# Reading an antibody interface with inorganic diphosphatase

The starting design is an antibody Fv against inorganic diphosphatase from Thermoprotei. Every structure and outcome here is a computational prediction, untested by experiment.

Target: MYLIPRKLKDLGAGTRVPNYIFVIIEVSAGSDVEYIYDEDLDLIVVNKVLRPPLRYSFNRGFIPGTRDVNGELLRSIVLSEHSFEPGSLVESKPLGVLNIQTKDLSIEEVVSVPHERIDPVYGRYKDINDLSKDLIHKITDFINRYYGEQRSVGDEIMINWRTSEYAKEKILESVKRASLERRS

Starting design: VH: EVKLVESGGGLVQPGGSRKLSCAASGFLFDYFRMAWVRQAPGKGPEWVAFIRAREGRTYYADTVTGRFTISRENAKNTLYLEMSSLRSEDTAMYYCARIPHNPSIYNALDYWGQGTSVTVSS VL: DVVMTQTPLSLPVSLGDQASISCRSSQSLLDYYGDNDLHWYLQKPGQSPKLLIYKVSNRASGVPDRFSGSGSGTDFTLKISRVEAEDLGVYFCSQTAHKPYTFGGGTKLEIK

Predicted starting complex, target first:
């Protein structure tokens, strides 16, 4: 019996979870196009084109083998000197969680860096608290513009950062949720 | 304020096709799962289809599988329902509804549009 | 499919009365996390449904505290402590514990 090739979502979250995770890249740093993984098609597809001059200031992808509380694949920002192509698998280290809140929305995305072998500069960070103020401001500025652009109402957003221990717990919960979803 | 406005309904013959639209505003549309729910006269609502946030993973009621397609255009904040091979039992008011992003309210429908009527009659 | 049975089908009341509406499911609505995935909606005349109560007992935003929900497993109740004119309409229970998700047939709250 041949095994049918597994979809990207089913590749698993890594061999050393939660200290290292797999991230499959959806959006390259510098892109003005937002791509997203379509689970039914098993393809990374165009979701939208960002309004000029906004461009992603970081790589972004999903962690295969995970499910968040909304039934979506858990997403991760990947901070690096490099821009990774959509569809690339990057073994990464979780540094924390970016929390974006409005009155009716709470978005949490893992913030990670590539394994030290891939990016020796960013790979030395161990926690969100190790990031420079300049890098935090760069990410925050993108987030404020991204959500400000998309909102039709001037709701204020709040940006909170969580530690690497919080990120590791969220990853473990999301892997467990994905496993239970497969059995049911 | 959250607002959902359906359009595209009307009278259609059996076997015909129709495409419904739902214009969304007042929230970050990309992050919310969305649904179509229909209500035949004098009856309770019926889930027709729902679609995950940001990508196209979808679910359909057995009664419409293979005939209806839910889709979304996040750049336009618009939800769609393409209906084909329409039958008299598809006659209903069709509502666009939002599924909250809050994990405490999983799969409830916290906002509904005003509806658009579809009548399938020969 | 999970069948949701509401009683009564019609509930005539006087303003200021307490009202009680029953919803029974053909299967337990207890989910993996220990919550009962039972919700209540109000559809006022000529309007679309509006979320009233989620997960048995939690009031949606803007819903007055005269609305309360209770129950577990297969038996659920919506209570209105003092009915006001704005409460009139059709109440639907809904389950999201089992696919396909289903609604009850409705209970019409109306003036005697």
């Amino acid at each position: 019996m041949y095994l049918i090739p597994r979809k990207l979502k089913d590749l698993g979250a890594g061999t050393r979870v939660p200290n290292y995770i797999f991230v499959i890249i959806e959006v390259s740093a510098g892109s003005d196009v937002e791509y997203i993984y379509d689970e039914d098609l098993d393809l990374i597809v165009v979701n939208k084109v960002l309004r000029p001059p906004l461009r992603y200031s970081f790589n972004r992808g999903f962690i295969p083998g995970t499910r968040d509380v909304n039934g979506e694949l858990l997403r991760s920002i990947v901070l690096s000197e490099h821009s990774f192509e959509p569809g690339s698998l990057v073994e990464s280290k979780p540094l924390g969680v970016l929390n974006i809140q409005t009155k009716d929305l709470s978005i949490e995305e893992v913030v990670s860096v590539p394994h030290e072998r891939i990016d020796p500069v960013y790979g030395r960070y161990k926690d969100i608290n190790d990031l420079s103020k300049d890098l935090i401001h760069k990410i925050t500025d993108f987030i404020n513009r991204y959500y400000g652009e998309q909102r039709s109402v001037g709701d204020e957003i709040m940006i909170n950062w969580r530690t690497s221990e919080y990120a590791k717990e969220k990853i473990l919960e999301s892997v467990k949720r994905a496993s239970l979803e497969r059995r049911s | 304020e959250v607002k959902l406005v359906e359009s595209g309904g009307g009278l259609v013959q059996p076997g015909g096709s129709r495409k419904l639209s739902c214009a969304a505003s007042g929230f970050l549309f990309d992050y919310f799962r969305m649904a179509w729910v229909r209500q035949a006269p004098g009856k309770g609502p019926e889930w027709v289809a729902f679609i995950r946030a940001r990508e196209g993973r979808t679910y359909y009621a057995d009664t419409v599988t293979g005939r209806f397609t839910i889709s979304r255009e996040n750049a336009k904040n618009t939800l769609y329902l393409e209906m084909s091979s329409l039958r008299s039992e598809d006659t209903a008011m069709y509502y666009c509804a939002r599924i909250p992003h809050n994990p405490s309210i999983y799969n409830a429908l916290d906002y509904w549009g005003q509806g658009t009527s579809v009548t399938v009659s020969s | 499919d999970v069948v949701m049975t509401q009683t009564p089908l019609s509930l005539p009341v006087s303003l200021g009365d307490q009202a009680s509406i029953s919803c029974r499911s053909s299967q337990s609505l207890l989910d993996y996390y220990g919550d009962n995935d039972l919700h209540w909606y109000l559809q006022k005349p000529g309007q679309s449904p509006k979320l009233l109560i989620y997960k048995v007992s939690n009031r949606a935003s803007g819903v007055p505290d005269r609305f309360s929900g209770s129950g577990s497993g297969t038996d659920f109740t919506l209570k209105i402590s003092r009915v006001e004119a704005e409460d009139l309409g059709v109440y639907f229970c809904s389950q999201t514990a089992h696919k396909p998700y289903t609604f009850g047939g409705g209970t019409k709250l109306e003036i005697k």

Binder residues are marked HC (heavy chain) or LC (light chain) and numbered sequentially along each chain; unmarked residues are the target's.

The heavy chain makes most of the contacts. Its first loop lies against Leu105, Ile107 and Tyr147, its second faces charged residues including Glu39, Arg67 and Glu72, and its third reaches Asn70 and the stretch from Asp104 to Ile107. The light chain touches Arg177 and Leu180.

## Step 1. HC 52 and LC 32

HC Arg52 forms a salt bridge with Glu39, lies near Arg67 and contacts Gly71 and Glu72; LC Tyr32 rests on Leu180. What happens with tyrosine in place of HC Arg52 and aspartate in place of LC Tyr32?

Result: The modelled interaction gets much stronger, and both edits are kept. HC Tyr52 lies against Gly71 and Glu72, while LC Asp32 makes no lasting contact. Relieving repulsion from Arg67 may outweigh the lost salt bridge, though neither edit is tested alone.

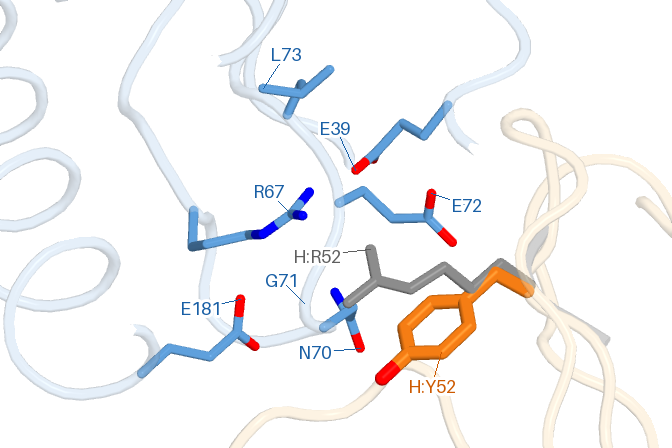
Tyrosine (new, orange) in place of HC Arg52 (old, gray), with target residues including Glu39, Arg67 and Glu72 in blue. Here and below, any dashes link polar atoms that lie close in one sampled model; a bond that most other predictions lack is treated as absent in the text.

## Step 2. HC 53 and 101

The backbone of HC Ala53 hydrogen-bonds to Glu72. HC His101 hydrogen-bonds to Asn70 and the Ser106 backbone, and touches Leu105 and Ile107. How does the design fare with tyrosine in place of each?

Result: Computed binding falls sharply, and the edits are dropped. The binder cannot be placed reliably, so crowding by the larger rings is only a guess.

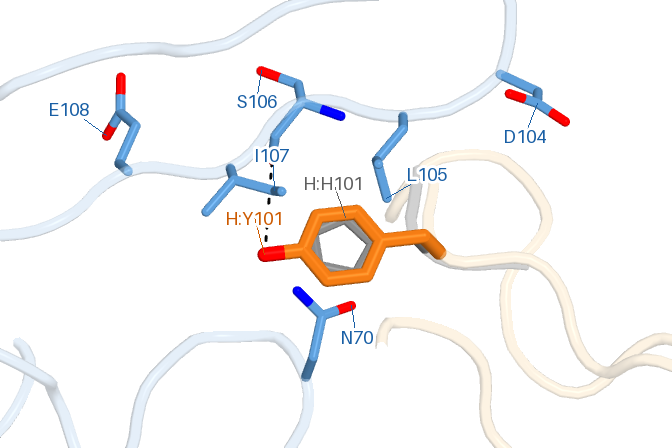
Tyrosine in place of HC His101, with Asn70, Leu105 and Ser106.

## Step 3. HC 32 and 52

HC Phe32 covers Asp104 and Leu105; HC Tyr52 meets Gly71 and Glu72. What follows from serine in place of HC Phe32 and histidine in place of HC Tyr52?

Result: The pair is predicted to be strongly deleterious and is discarded. HC His52 adds a hydrogen bond to Glu72, but HC Ser32 loses hold of the target. Uncovering hydrophobic Leu105 is a plausible cost.

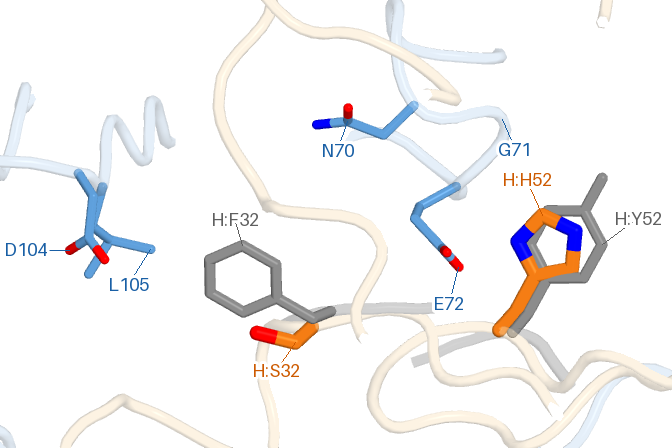
Histidine in place of HC Tyr52 and serine in place of HC Phe32, with Glu72, Asp104 and Leu105.

## Step 4. HC 28, 55 and 102

HC Leu28 touches Leu105, Tyr147, Gln150 and Arg151. HC Glu55 pairs with Arg67 and Arg75 but sits near Glu39 and Glu72, and HC Asn102 has no consistent partner. What about methionine in place of HC Leu28, isoleucine in place of HC Glu55 and lysine in place of HC Asn102?

Result: Computed binding goes up, making this the best design so far. HC Met28 keeps those neighbours except Arg151, HC Ile55 meets Ile36, Asp38 and Asn47, and HC Lys102 reaches Asp104 and Leu105. Less acid-to-acid repulsion and the added lysine contacts could both help.

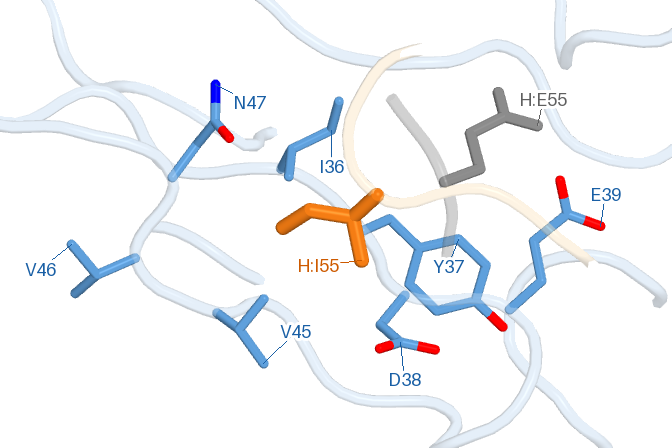
Isoleucine in place of HC Glu55, with Ile36, Asp38 and Asn47.

## Step 5. HC 32, 52 and 104

HC Phe32 still covers Asp104 and Leu105, HC Tyr52 meets Gly71 and Glu72, and HC Ser104 makes no stable contact. What comes of serine in place of HC Phe32, tryptophan in place of HC Tyr52 and asparagine in place of HC Ser104?

Result: The modelled interaction gets much weaker, so none is kept. HC Trp52 hydrogen-bonds to the backbone of Asn70 and Gly71, while HC Ser32 and HC Asn104 find no partner. The serine, shared with step 3, is the natural suspect, but is never isolated.

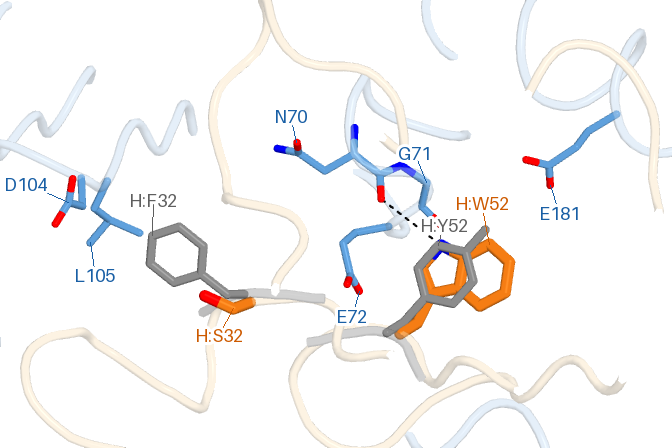
Tryptophan in place of HC Tyr52 and serine in place of HC Phe32, with Asn70, Gly71 and Leu105.

## Step 6. HC 101

HC His101 bonds to Asn70 and Ser106 between contacts with Leu105 and Ile107. What does leucine in place of HC His101 do?

Result: This edit alone is predicted to diminish binding greatly, and histidine stays. No trustworthy arrangement emerges. Leucine suits hydrophobic neighbours, but its side chain cannot hydrogen-bond, and its branched shape may fit poorly where a flat ring sat.

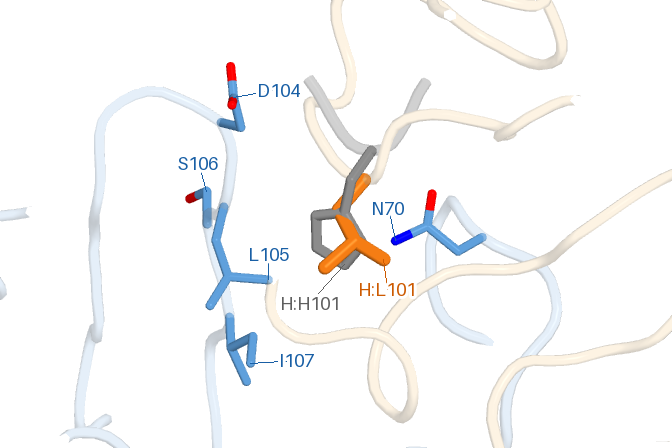
Leucine in place of HC His101, with Asn70, Ser106 and Ile107.

## Step 7. HC 55

HC Ile55 sits against Ile36, Asp38 and Asn47. How does binding respond to tryptophan in place of HC Ile55?

Result: Computed binding goes down, and the edit is set aside. HC Trp55 touches only Asp38, and HC Asp30 now lies near the like charge of Glu34. The ring may be too bulky here.

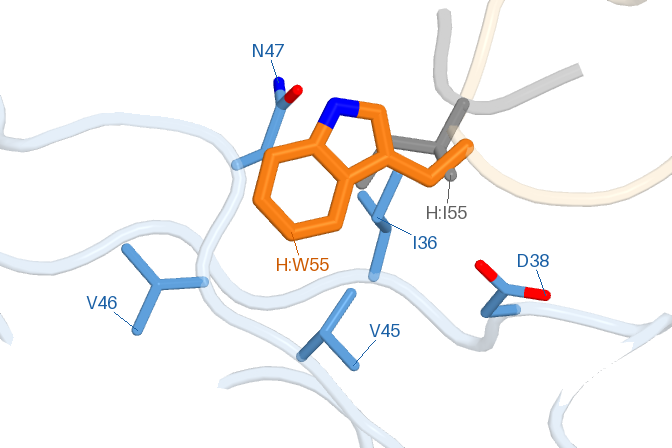
Tryptophan in place of HC Ile55, with Ile36, Asp38 and Asn47.

## Step 8. HC 54, HC 57 and LC 32

HC Arg54 touches Ile36 near Arg60. HC Arg57, close to Arg67, forms salt bridges with Glu39 and Glu181, and LC Asp32 now touches Leu180. What happens with asparagine in place of HC Arg54, glutamine in place of HC Arg57 and histidine in place of LC Asp32?

Result: The combination is predicted to be highly deleterious and is abandoned. The binder's position becomes uncertain. Losing the arginines' reach and salt bridges may cost more than easing their repulsions saves.

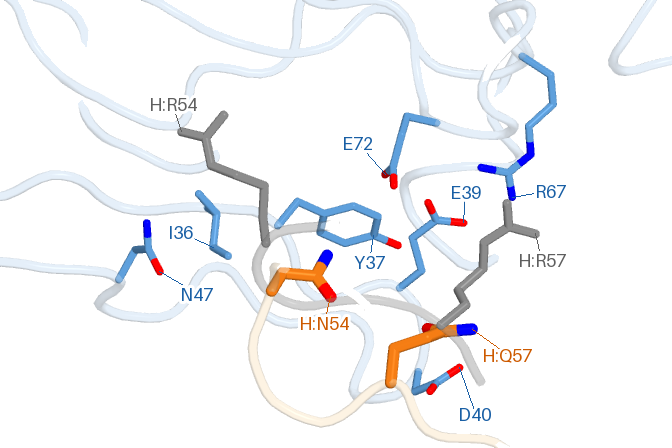
Glutamine in place of HC Arg57 and asparagine in place of HC Arg54, with Ile36, Glu39 and Arg67.

## Step 9. HC 26

HC Gly26 only grazes Val153. What is the effect of alanine in place of HC Gly26?

Result: The edit is predicted to be about neutral and is not carried forward. HC Ala26 brushes Ser152, suggesting an edge position where a methyl group matters little.

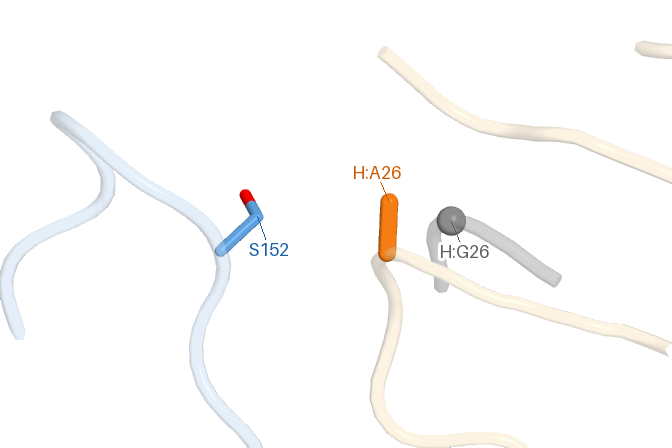
Alanine in place of HC Gly26, with Ser152.

## Step 10. HC 32 and 52

HC Phe32 lies over Asp104 and Leu105, and HC Tyr52 over Gly71 and Glu72. What about methionine in place of HC Phe32 and alanine in place of HC Tyr52?

Result: The modelled interaction gets weaker, and both rings stay. HC Met32 retains its neighbours, but HC Ala52 scarcely reaches Glu72, and HC His101 loses its bond to Ser106. The loss is milder than in the steps with HC Ser32, consistent with Leu105 favoring hydrophobic cover.

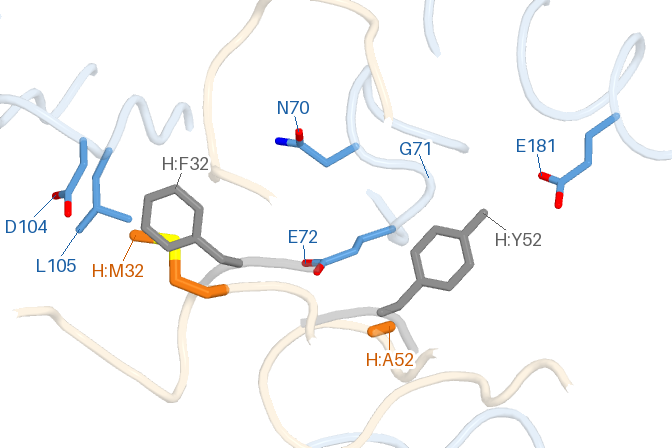
Methionine in place of HC Phe32 and alanine in place of HC Tyr52, with Gly71, Glu72 and Leu105.

## Step 11. HC 55

HC Ile55 still contacts Ile36, Asp38 and Asn47. What does glycine in place of HC Ile55 do?

Result: It is predicted to boost binding and joins the best design so far. HC Gly55 merely skims Asp40, but HC Arg54 gains contact with Glu72 and HC His101 settles against Asn70. HC Tyr52 loses Glu72, and HC Arg57 its bridge to Glu39. With glycine ahead of isoleucine and tryptophan behind, room or backbone flexibility seems to matter more here than direct contact.

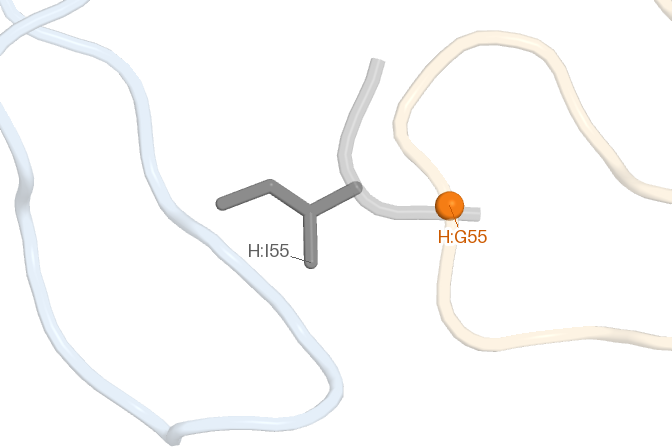
Glycine in place of HC Ile55, with the old binder laid onto the new pose and no target residue near enough to draw.

## Step 12. HC 52, HC 101 and LC 33

HC Tyr52 rests on Gly71, HC His101 spans Asn70 and Leu105 to Ile107, and LC Tyr33 lightly touches Arg177. What follows from arginine in place of HC Tyr52, glycine in place of HC His101 and phenylalanine in place of LC Tyr33?

Result: Computed binding drops, and the edits are left behind. HC Arg52 pairs with Glu39 and Glu72, and LC Phe33 meets Lys176 and Arg177. HC Gly101 has only a backbone bond to Ser106, so the gains may not repay the missing histidine ring.

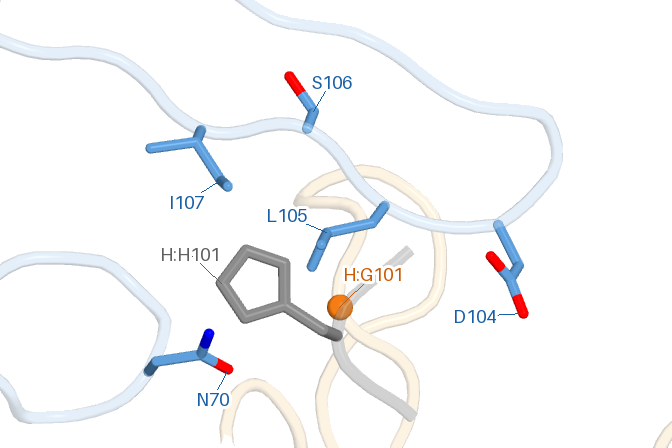
Glycine in place of HC His101, with Asn70, Leu105 and Ser106.

## Step 13. HC 56, 98 and 101

HC Gly56 brushes Asp40, HC Arg98 forms a salt bridge with Asp104, and HC His101 bonds to Asn70 and Ser106. What comes of asparagine in place of HC Gly56, lysine in place of HC Arg98 and leucine in place of HC His101?

Result: Predicted binding is far weaker, with no dependable placement, and nothing is kept. The leucine did this alone in step 6, so we learn little about the other edits.

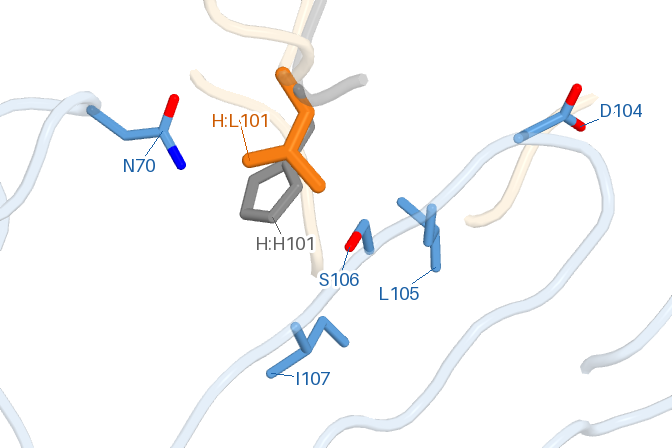
Leucine in place of HC His101, with Asn70, Asp104 and Ser106.

## Step 14. HC 52 and 53

HC Tyr52 touches Gly71, and the HC Ala53 backbone bonds to Glu72. How does the design fare with methionine in place of HC Tyr52 and arginine in place of HC Ala53?

Result: The pair is predicted to diminish binding and is dropped. HC Met52 keeps Gly71, HC Arg53 leans on Glu72, and HC Arg54 pairs with Glu72 while nearing Arg75. The contacts do not clearly explain the loss.

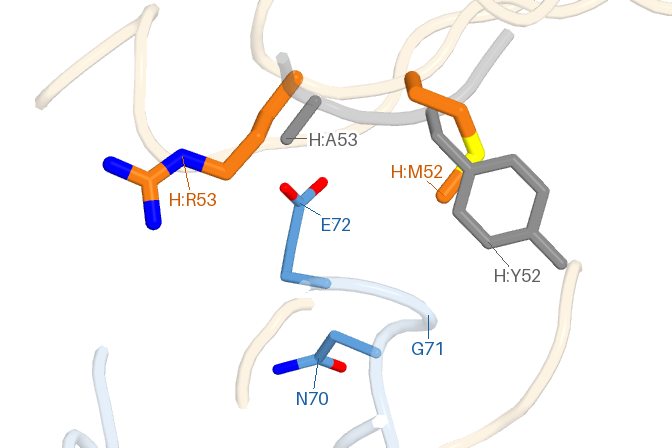
Methionine in place of HC Tyr52 and arginine in place of HC Ala53, with Asn70, Gly71 and Glu72.

## The final design

The best design overall comes from step 11, carrying HC Met28, HC Tyr52, HC Gly55, HC Lys102 and LC Asp32. Its interface is confidently modelled, and its predicted binding is far stronger than at the start.

Final design: VH: EVKLVESGGGLVQPGGSRKLSCAASGFMFDYFRMAWVRQAPGKGPEWVAFIYARGGRTYYADTVTGRFTISRENAKNTLYLEMSSLRSEDTAMYYCARIPHKPSIYNALDYWGQGTSVTVSS VL: DVVMTQTPLSLPVSLGDQASISCRSSQSLLDDYGDNDLHWYLQKPGQSPKLLIYKVSNRASGVPDRFSGSGSGTDFTLKISRVEAEDLGVYFCSQTAHKPYTFGGGTKLEIK

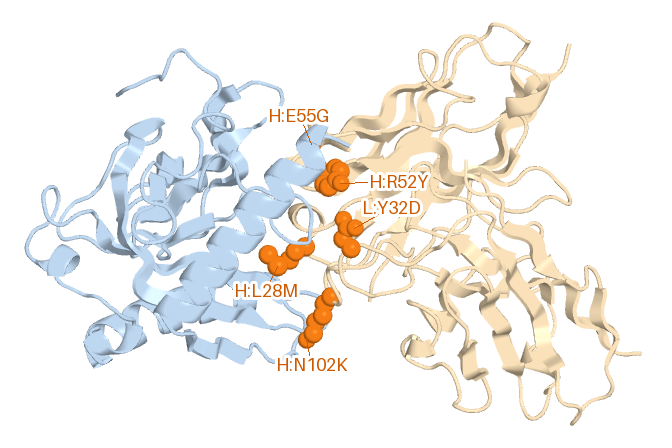
The whole final complex, target pale blue and binder pale orange, with side chains that differ from the start as orange spheres.

## What this target wants

The predictions favor hydrophobic cover around Leu105, Ile107 and Tyr147, supplied by HC Met28, HC Tyr31 and HC Phe32. Beside it, HC His101 offers a compact ring that hydrogen-bonds to Asn70 and Ser106, HC Arg98 pairs with Asp104, and HC Lys102 reaches Gln101 and Thr102.

Against the charged surface, they favor glycine at HC 55 and, less certainly, tyrosine at HC 52 over Gly71, with HC Arg54 reaching Ile36 and HC Arg57 pairing with Glu181.

The clearest predicted liabilities are leucine at HC 101 and bulk at HC 55. Serine at HC 32 and removing both HC Arg54 and HC Arg57 also look unfavorable, though that evidence comes only from combined edits.